# Designing a minibinder for a YcfA family protein

A tyrosine on a helix, offering both an aromatic ring and a hydrogen-bonding hydroxyl, marks the binding site on this YcfA family protein from Caldicellulosiruptor acetigenus. Strands and loops complete a surface dotted with positive charges. The binder is a helical protein of 89 residues.

Target sequence: MSHIEKLLKNLEENPKHVSFTDLDKILKYFGFERREPKGGSSHVTYSHPLLTEILTIPKGSKHVKPIYAKKALKLINELKNNFGSDKNGL

Starting binder: MTAKEKLEILMKMLEIVSEQIKLIEDDPDSEELQEEMINFLSAVQQFIFKYEDKADEGVDLDKVFDEEKYEKFKKRFEEISEAMEKYLQ

Predicted complex (target, then binder):
Amino acid sequence: MSHIEKLLKNLEENPKHVSFTDLDKILKYFGFERREPKGGSSHVTYSHPLLTEILTIPKGSKHVKPIYAKKALKLINELKNNFGSDKNGL
Amino acid sequence: MTAKEKLEILMKMLEIVSEQIKLIEDDPDSEELQEEMINFLSAVQQFIFKYEDKADEGVDLDKVFDEEKYEKFKKRFEEISEAMEKYLQ
């Protein structure tokens, strides 16, 4: 099992125990772009060109709270469903 | 009020809601409210980024600013503030 596959499995099974670093790796693997506002913010954002929603995650915590981890997984699954199931493999 | 001043107001609202989430983020009974607050943060941040990009391109923000969306954000912020006030009672 690849490193990303292990991280994704942990995100799916243990959303209470996901580090920010691991979540960042997963999101970047799926093509999300991280952005911080000019002038600083308590949050970072992740966007994807195929999605209309963005994910906003607070900085400063070593582990992400479950609500953010679950939101990230929702967006990742939306990508998989739209990309993998679009036109049944087209 | 200029578009730039309105964007500064939106950034302040974003920071206020971000701090409010910390007050309730460990309470599972508040998950629905947290979701609403997180969605607000994301929507406002996306709106701010759009105008930061336009300013970098030299666009006159006062000619393209979406006043209707700004008013909707203000209304949503008031709704979230009321919900937080009731939650903290």
């Amino acid at each position: 099992m690849s490193h990303i596959e292990k991280l994704l499995k942990n995100l799916e099974e243990n959303p209470k125990h996901v580090s920010f670093t691991d979540l960042d790796k997963i999101l970047k693997y799926f093509g999300f772009e991280r952005r911080e506002p000019k002038g600083g913010s308590s949050h970072v954002t992740y966007s994807h060109p195929l999605l209309t929603e963005i994910l906003t995650i607070p900085k400063g915590s070593k582990h992400v709270k479950p609500i953010y981890a679950k939101k990230a997984l929702k967006l990742i699954n939306e990508l998989k469903n739209n990309f993998g199931s679009d036109k049944n493999g087209l | 009020m200029t578009a730039k001043e309105k964007l500064e107001i939106l950034m302040k609202m974003l920071e206020i809601v971000s701090e409010q989430i910390k007050l309730i983020e460990d309470d599972p009974d508040s998950e629905e409210l947290q979701e609403e607050m997180i969605n607000f943060l994301s929507a406002v941040q996306q709106f701010i980024f759009k105008y930061e990009d336009k300013a970098d391109e030299g666009v006159d923000l006062d000619k393209v600013f979406d006043e209707e969306k700004y008013e909707k954000f203000k209304k949503r912020f008031e709704e979230i503030s009321e919900a937080m006030e009731k939650y903290l009672q």

All structures and changes in binding described here are computed by a model, and none is measured. Each trial makes one substitution in the parent, the best design so far, which stays the same unless a substitution is said to be kept.

## Trial 1: M11→F

What happens when binder M11, which rests against target P37 from helix 1, becomes phenylalanine? The prediction is essentially unchanged. The ring only grazes P37, suggesting that this contact contributes little.

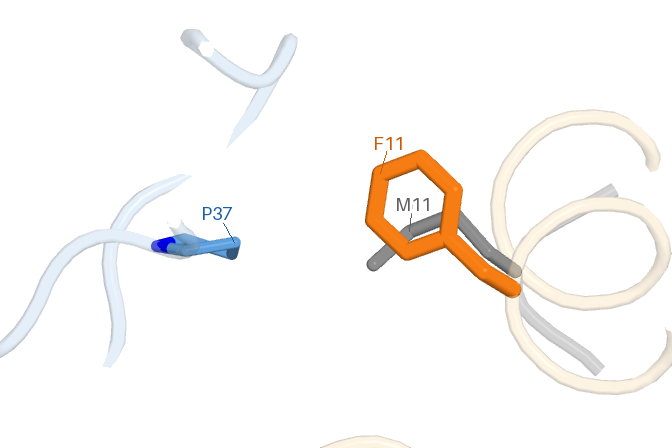
M11→F near target P37, with the old side chain in gray, the new one in orange and the target in blue. In every panel, a dashed line is a polar contact in that particular model; the description keeps to bonds found in a majority of the models.

## Trial 2: D26→N

Binder loop residue D26 forms a salt bridge with target K65, so how does neutral asparagine compare? It comes out about level. N26 hardly reaches the lysine; the bridge may be worth little because water competes for both charges.

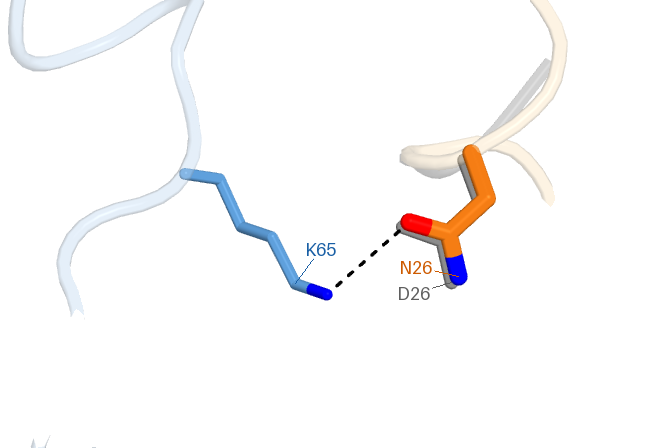
D26→N beside target K65.

## Trial 3: Q46→L

On binder helix 2, Q46 touches target I54 and hydrogen-bonds to the backbone of target T52. What does leucine do here? The computed result scarcely moves. L46 keeps the I54 contact without the hydrogen bond, so that bond appears dispensable, or else nonpolar packing makes up for it.

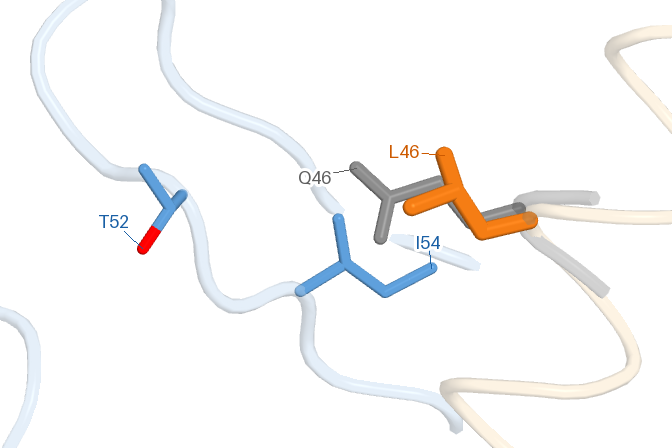
Q46→L with target T52 and I54.

## Trial 4: F49→A

Binder F49 lies across target R35, E36, P37 and T45. What follows from trimming it to alanine? The substitution is computed to be unfavorable. The model cannot place this variant reliably, which suggests that the broad ring helps seat the binder.

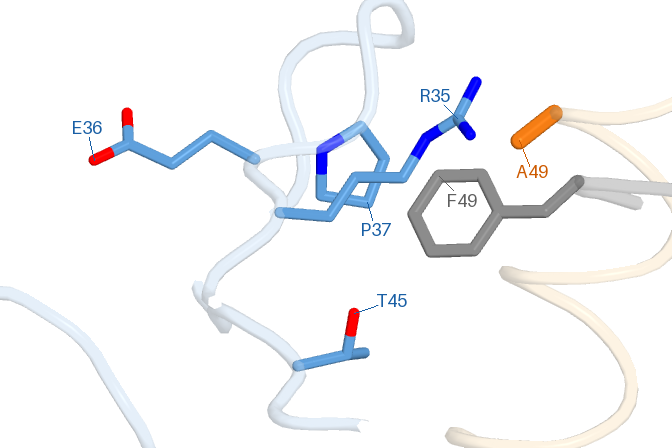
F49→A with target R35, E36, P37 and T45.

## Trial 5: Q45→M

How does methionine fare in place of binder Q45, which meets target T45 and I54 from helix 2? It comes out far ahead in the prediction and is kept. M45 nestles against target P37, H43 and T45, although binder E15 loses a hydrogen bond to target S41. A flexible nonpolar chain probably suits these rings and the threonine methyl group better than an amide that must shed water.

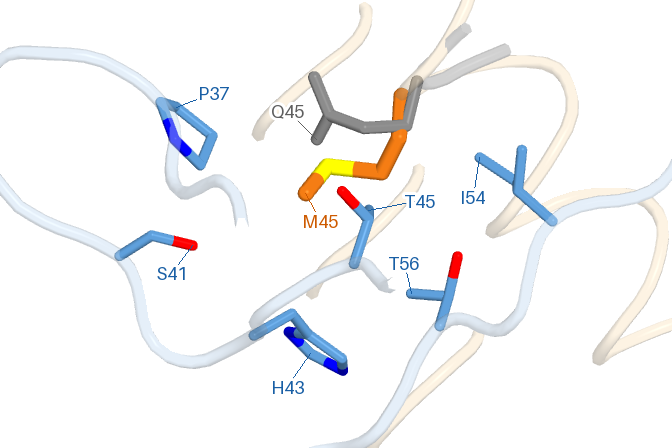
Q45→M among target P37, H43, T45 and I54.

## Trial 6: I38→W

Binder I38 sits against I67 and Y68 on the target helix. What if it becomes tryptophan? The variant falls behind in the prediction. W38 touches target L55, T56, Y68 and K71 and hydrogen-bonds to the T56 backbone. Other polar contacts appear, but binder L14, N39 and L41 lose contacts of their own, so the bulky ring may unsettle the surrounding fit.

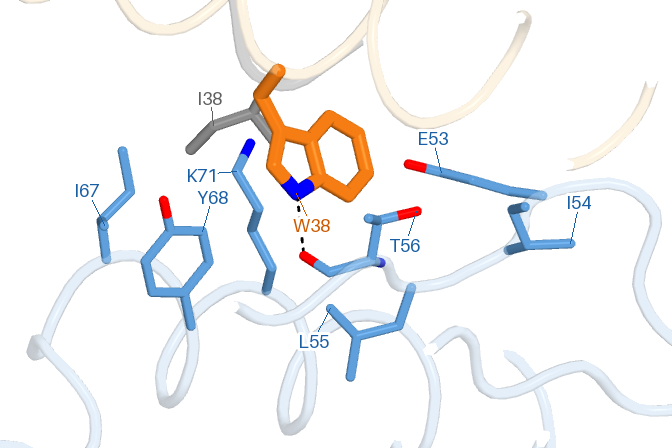
I38→W among target L55, T56, I67, Y68 and K71.

## Trial 7: D53→Y

What is the effect of tyrosine at binder D53, a salt-bridge partner of target R35? It is computed to be unfavorable. Y53 finds no lasting contact with the target, and the missing charge pair is the likely cost.

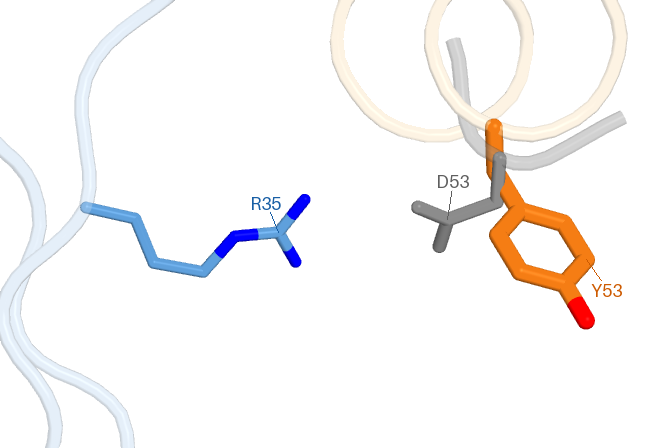
D53→Y near target R35.

## Trial 8: D53→I

How does isoleucine compare with the same aspartate and its bridge to target R35? This variant comes out far behind in the prediction, and its placement on the target is uncertain. Both uncharged replacements do worse than aspartate, pointing to a need for negative charge opposite R35.

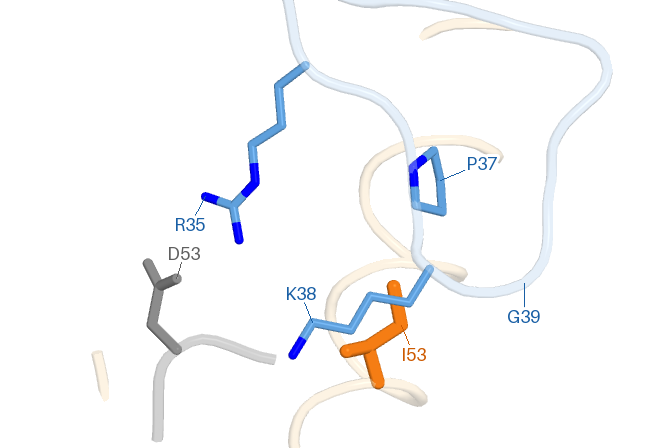
D53→I laid onto the parent's pose, with target R35, P37, K38 and G39.

## Trial 9: N39→S

Binder N39 hydrogen-bonds to target K71. What changes with the shorter serine? The prediction stays about even. S39 has no persistent target partner, implying that the original bond adds little.

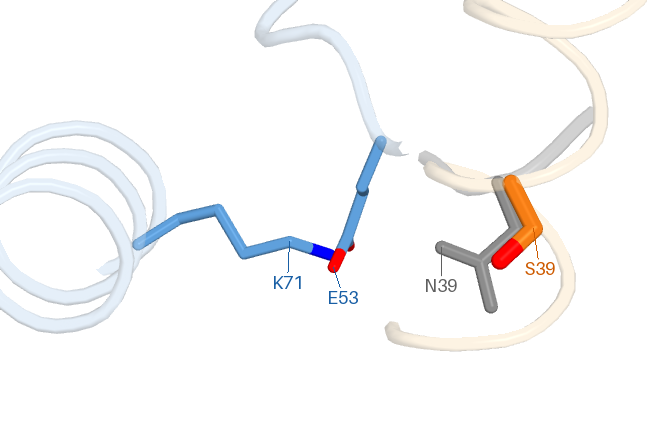
N39→S with target E53 and K71.

## Trial 10: N39→Q

And what if binder N39 is lengthened to glutamine opposite target K71? Again the computed result roughly matches the parent's. Q39 also makes no stable contact, supporting the view that this position tolerates different polar side chains.

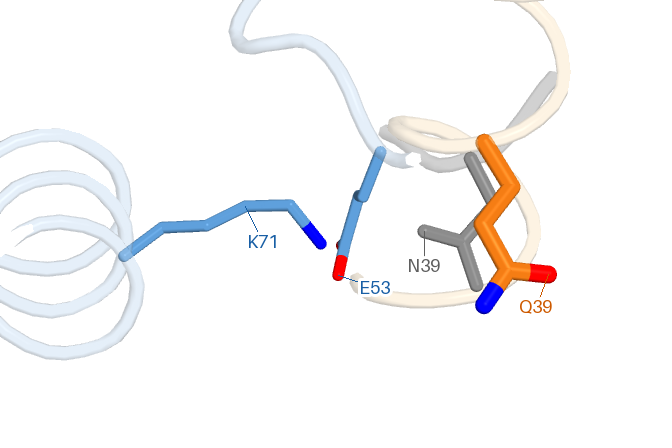
N39→Q with target E53 and K71.

## Trial 11: S42→F

Binder S42 touches target I54 and hydrogen-bonds to target T56. How does phenylalanine perform there? The exchange is computed to be unfavorable. F42 lies along target I54, L55 and T56, but the hydrogen bond is gone, and binder N39 and L41 lose contacts. A small hydroxyl probably fits this close approach better than a large ring.

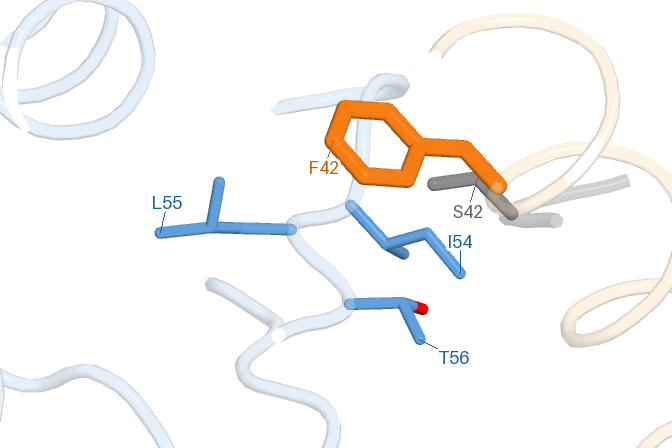
S42→F against target I54, L55 and T56.

## Trial 12: E52→Y

In the parent, binder E52 forms a salt bridge with target R35, leans on target K38 and hydrogen-bonds to its backbone. Where does tyrosine leave the design? It ends up far behind in the prediction. Y52 contacts only target P37, apparently a poor trade for a carboxylate that both pairs with a charge and holds the loop.

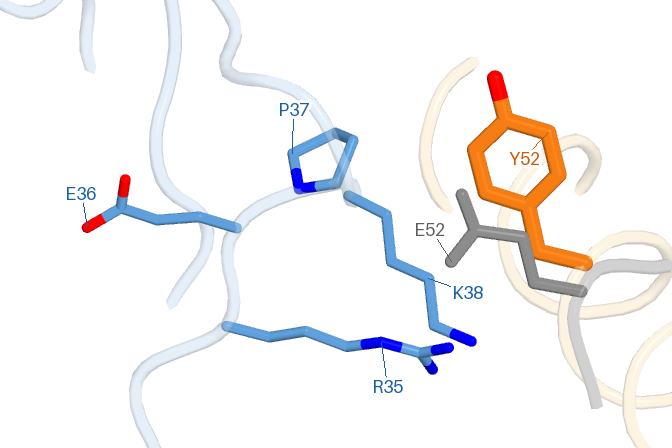
E52→Y with target R35, E36, P37 and K38.

## Trial 13: M84→I

Binder M84, on helix 3, has no regular contact with the target. What comes of changing it to isoleucine? The substitution is computed to be favorable and is kept.

I84 does not engage the target either. Elsewhere, binder Q34, M45 and I48 gain packing against target I67, V44 and P37, respectively, while binder L14, E15 and S18 lose contacts. Altered packing within the binder might be responsible, but the contacts do not explain the gain.

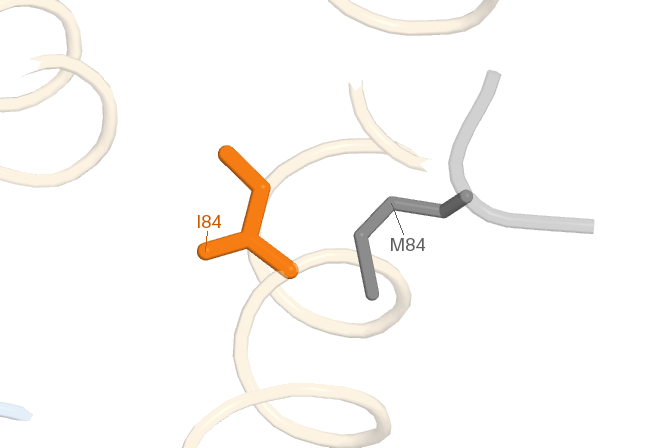
M84→I with the old binder laid onto the new pose and no target residue near enough to draw.

## Trial 14: L41→E

What happens when binder L41, which rests on target T56, becomes a charged glutamate? The variant comes out ahead in the prediction, and the substitution is kept.

The binder shifts, and E41 both packs against target Y68 and hydrogen-bonds to it. Binder L14, E15 and S18 regain contacts with target S42 and H43, while binder M45 and I48 give up some packing. The gain plausibly comes from pairing a carboxylate with the tyrosine hydroxyl, together with the renewed hold of helix 1.

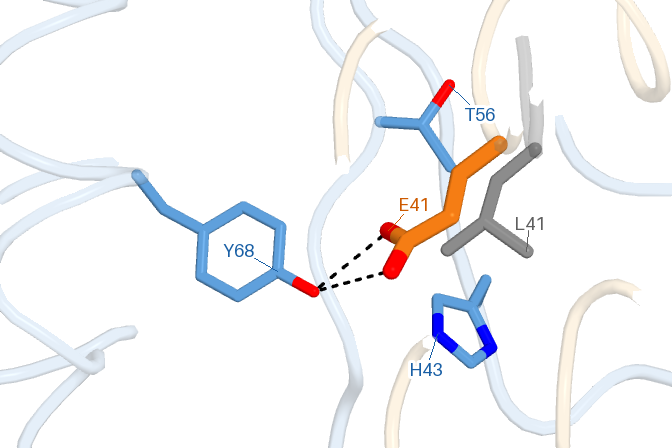
L41→E with target H43, T56 and Y68.

## Trial 15: S18→E

Binder S18, on helix 1, now hydrogen-bonds to target H43 and Y68. How does glutamate fare in this spot? It is computed to be strongly unfavorable. E18 holds no steady contact and the pose moves. Binder E41 and M45 pick up target H43, but binder L14, E15 and I21 lose contacts. Glutamate may be too long here, and its charge may repel E41.

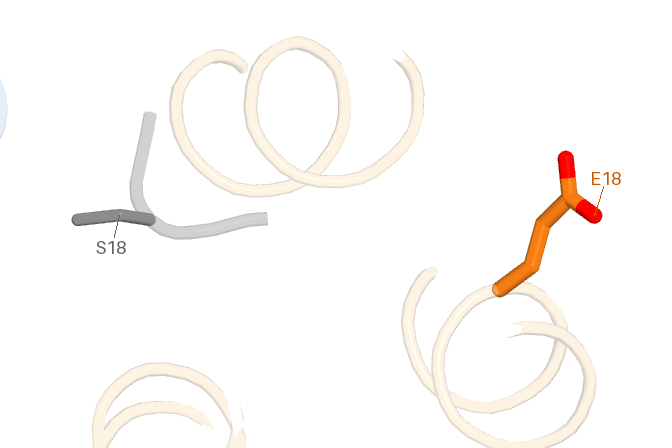
S18→E with the old binder laid onto the new pose and no target residue near enough to draw.

## Trial 16: M45→A

Binder M45 contacts target P37 and T45 in the parent. What does shortening it to alanine do? The design comes out behind in the prediction. A45 merely brushes target T45, I54 and T56. Taken with the earlier glutamine, this suggests that the position needs reach as well as nonpolar character.

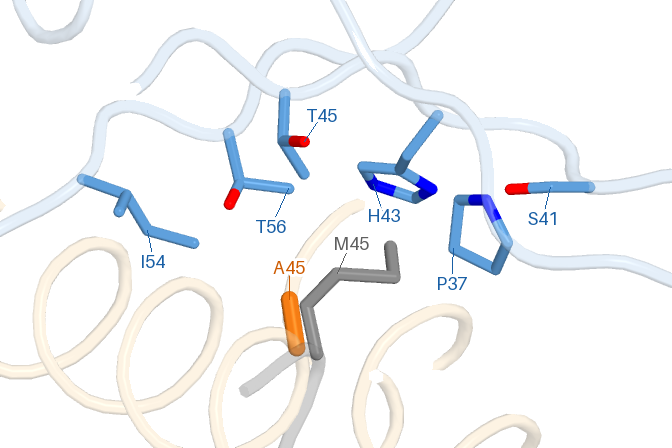
M45→A among target P37, T45, I54 and T56.

## Trial 17: Q34→F

Binder Q34 lies against target I67, so what results from putting phenylalanine beside that nonpolar residue? The prediction places it far behind. F34 touches target K65 and I67, but helix 1 rearranges its contacts: it gains some packing while binder L14, E15 and S18 lose interactions with target S42 and H43. Those losses may outweigh whatever the ring adds.

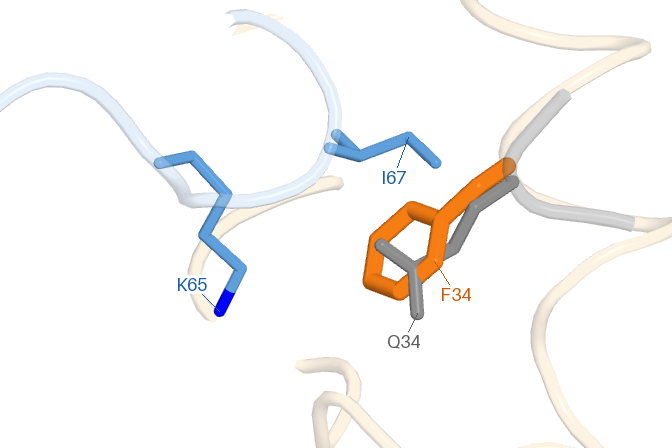
Q34→F with target K65 and I67.

## Trial 18: L14→N

How does polar asparagine compare with binder L14, which sits against target H43? The two are about tied in the prediction. N14 only skims H43, and binder E15 and S18 lose hydrogen bonds. New packing of binder S18 on target P58 and binder M45 on target H43 may compensate. The tie also cautions against blaming earlier setbacks on those hydrogen bonds alone.

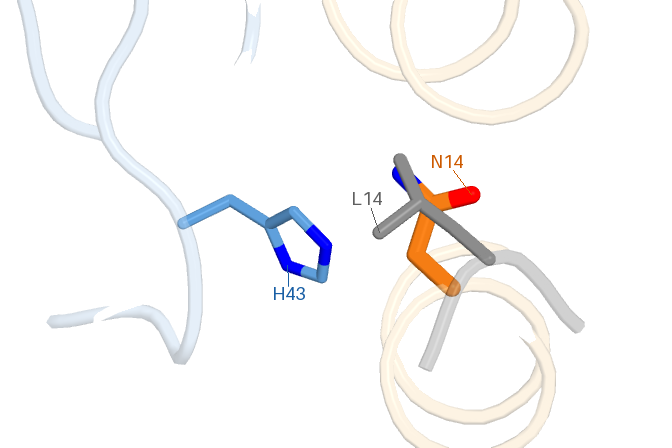
L14→N beside target H43.

## The resulting design

The best design carries Q45→M, M84→I and L41→E. It comes out far ahead of the starting binder in the prediction, and its interface is modelled with confidence.

Final binder: MTAKEKLEILMKMLEIVSEQIKLIEDDPDSEELQEEMINFESAVMQFIFKYEDKADEGVDLDKVFDEEKYEKFKKRFEEISEAIEKYLQ

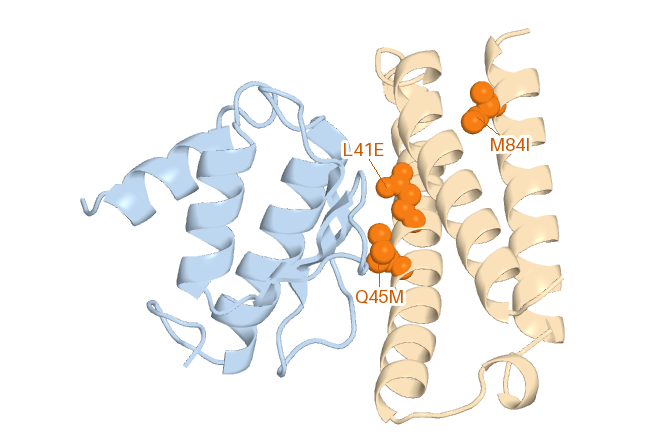
The final complex, with the target in pale blue, the binder in pale orange and the side chains from Q45→M, M84→I and L41→E as orange spheres.

## What this target wants from a binder

The predictions favor an interface carried mainly by binder helix 2. A long, flexible nonpolar side chain at 45 and an aromatic ring at 49 cover the patch around target P37 and T45, while acidic residues at binder 52 and 53 pair with target R35. Target Y68 is well served by hydrogen-bond partners: glutamate at binder 41 and a small serine at 18. Serine also suits binder 42, opposite target T56. Away from the interface, isoleucine is preferred to methionine at binder 84, for unclear reasons.

Binder positions 11, 14, 26, 39 and 46 tolerate the substitutions tried. The predictions argue against cutting 45 or 49 down to alanine, replacing the acids at 52 or 53 with bulky uncharged residues, placing glutamate at 18, or adding large aromatic rings at 34, 38 or 42, even though those rings touch more of the target.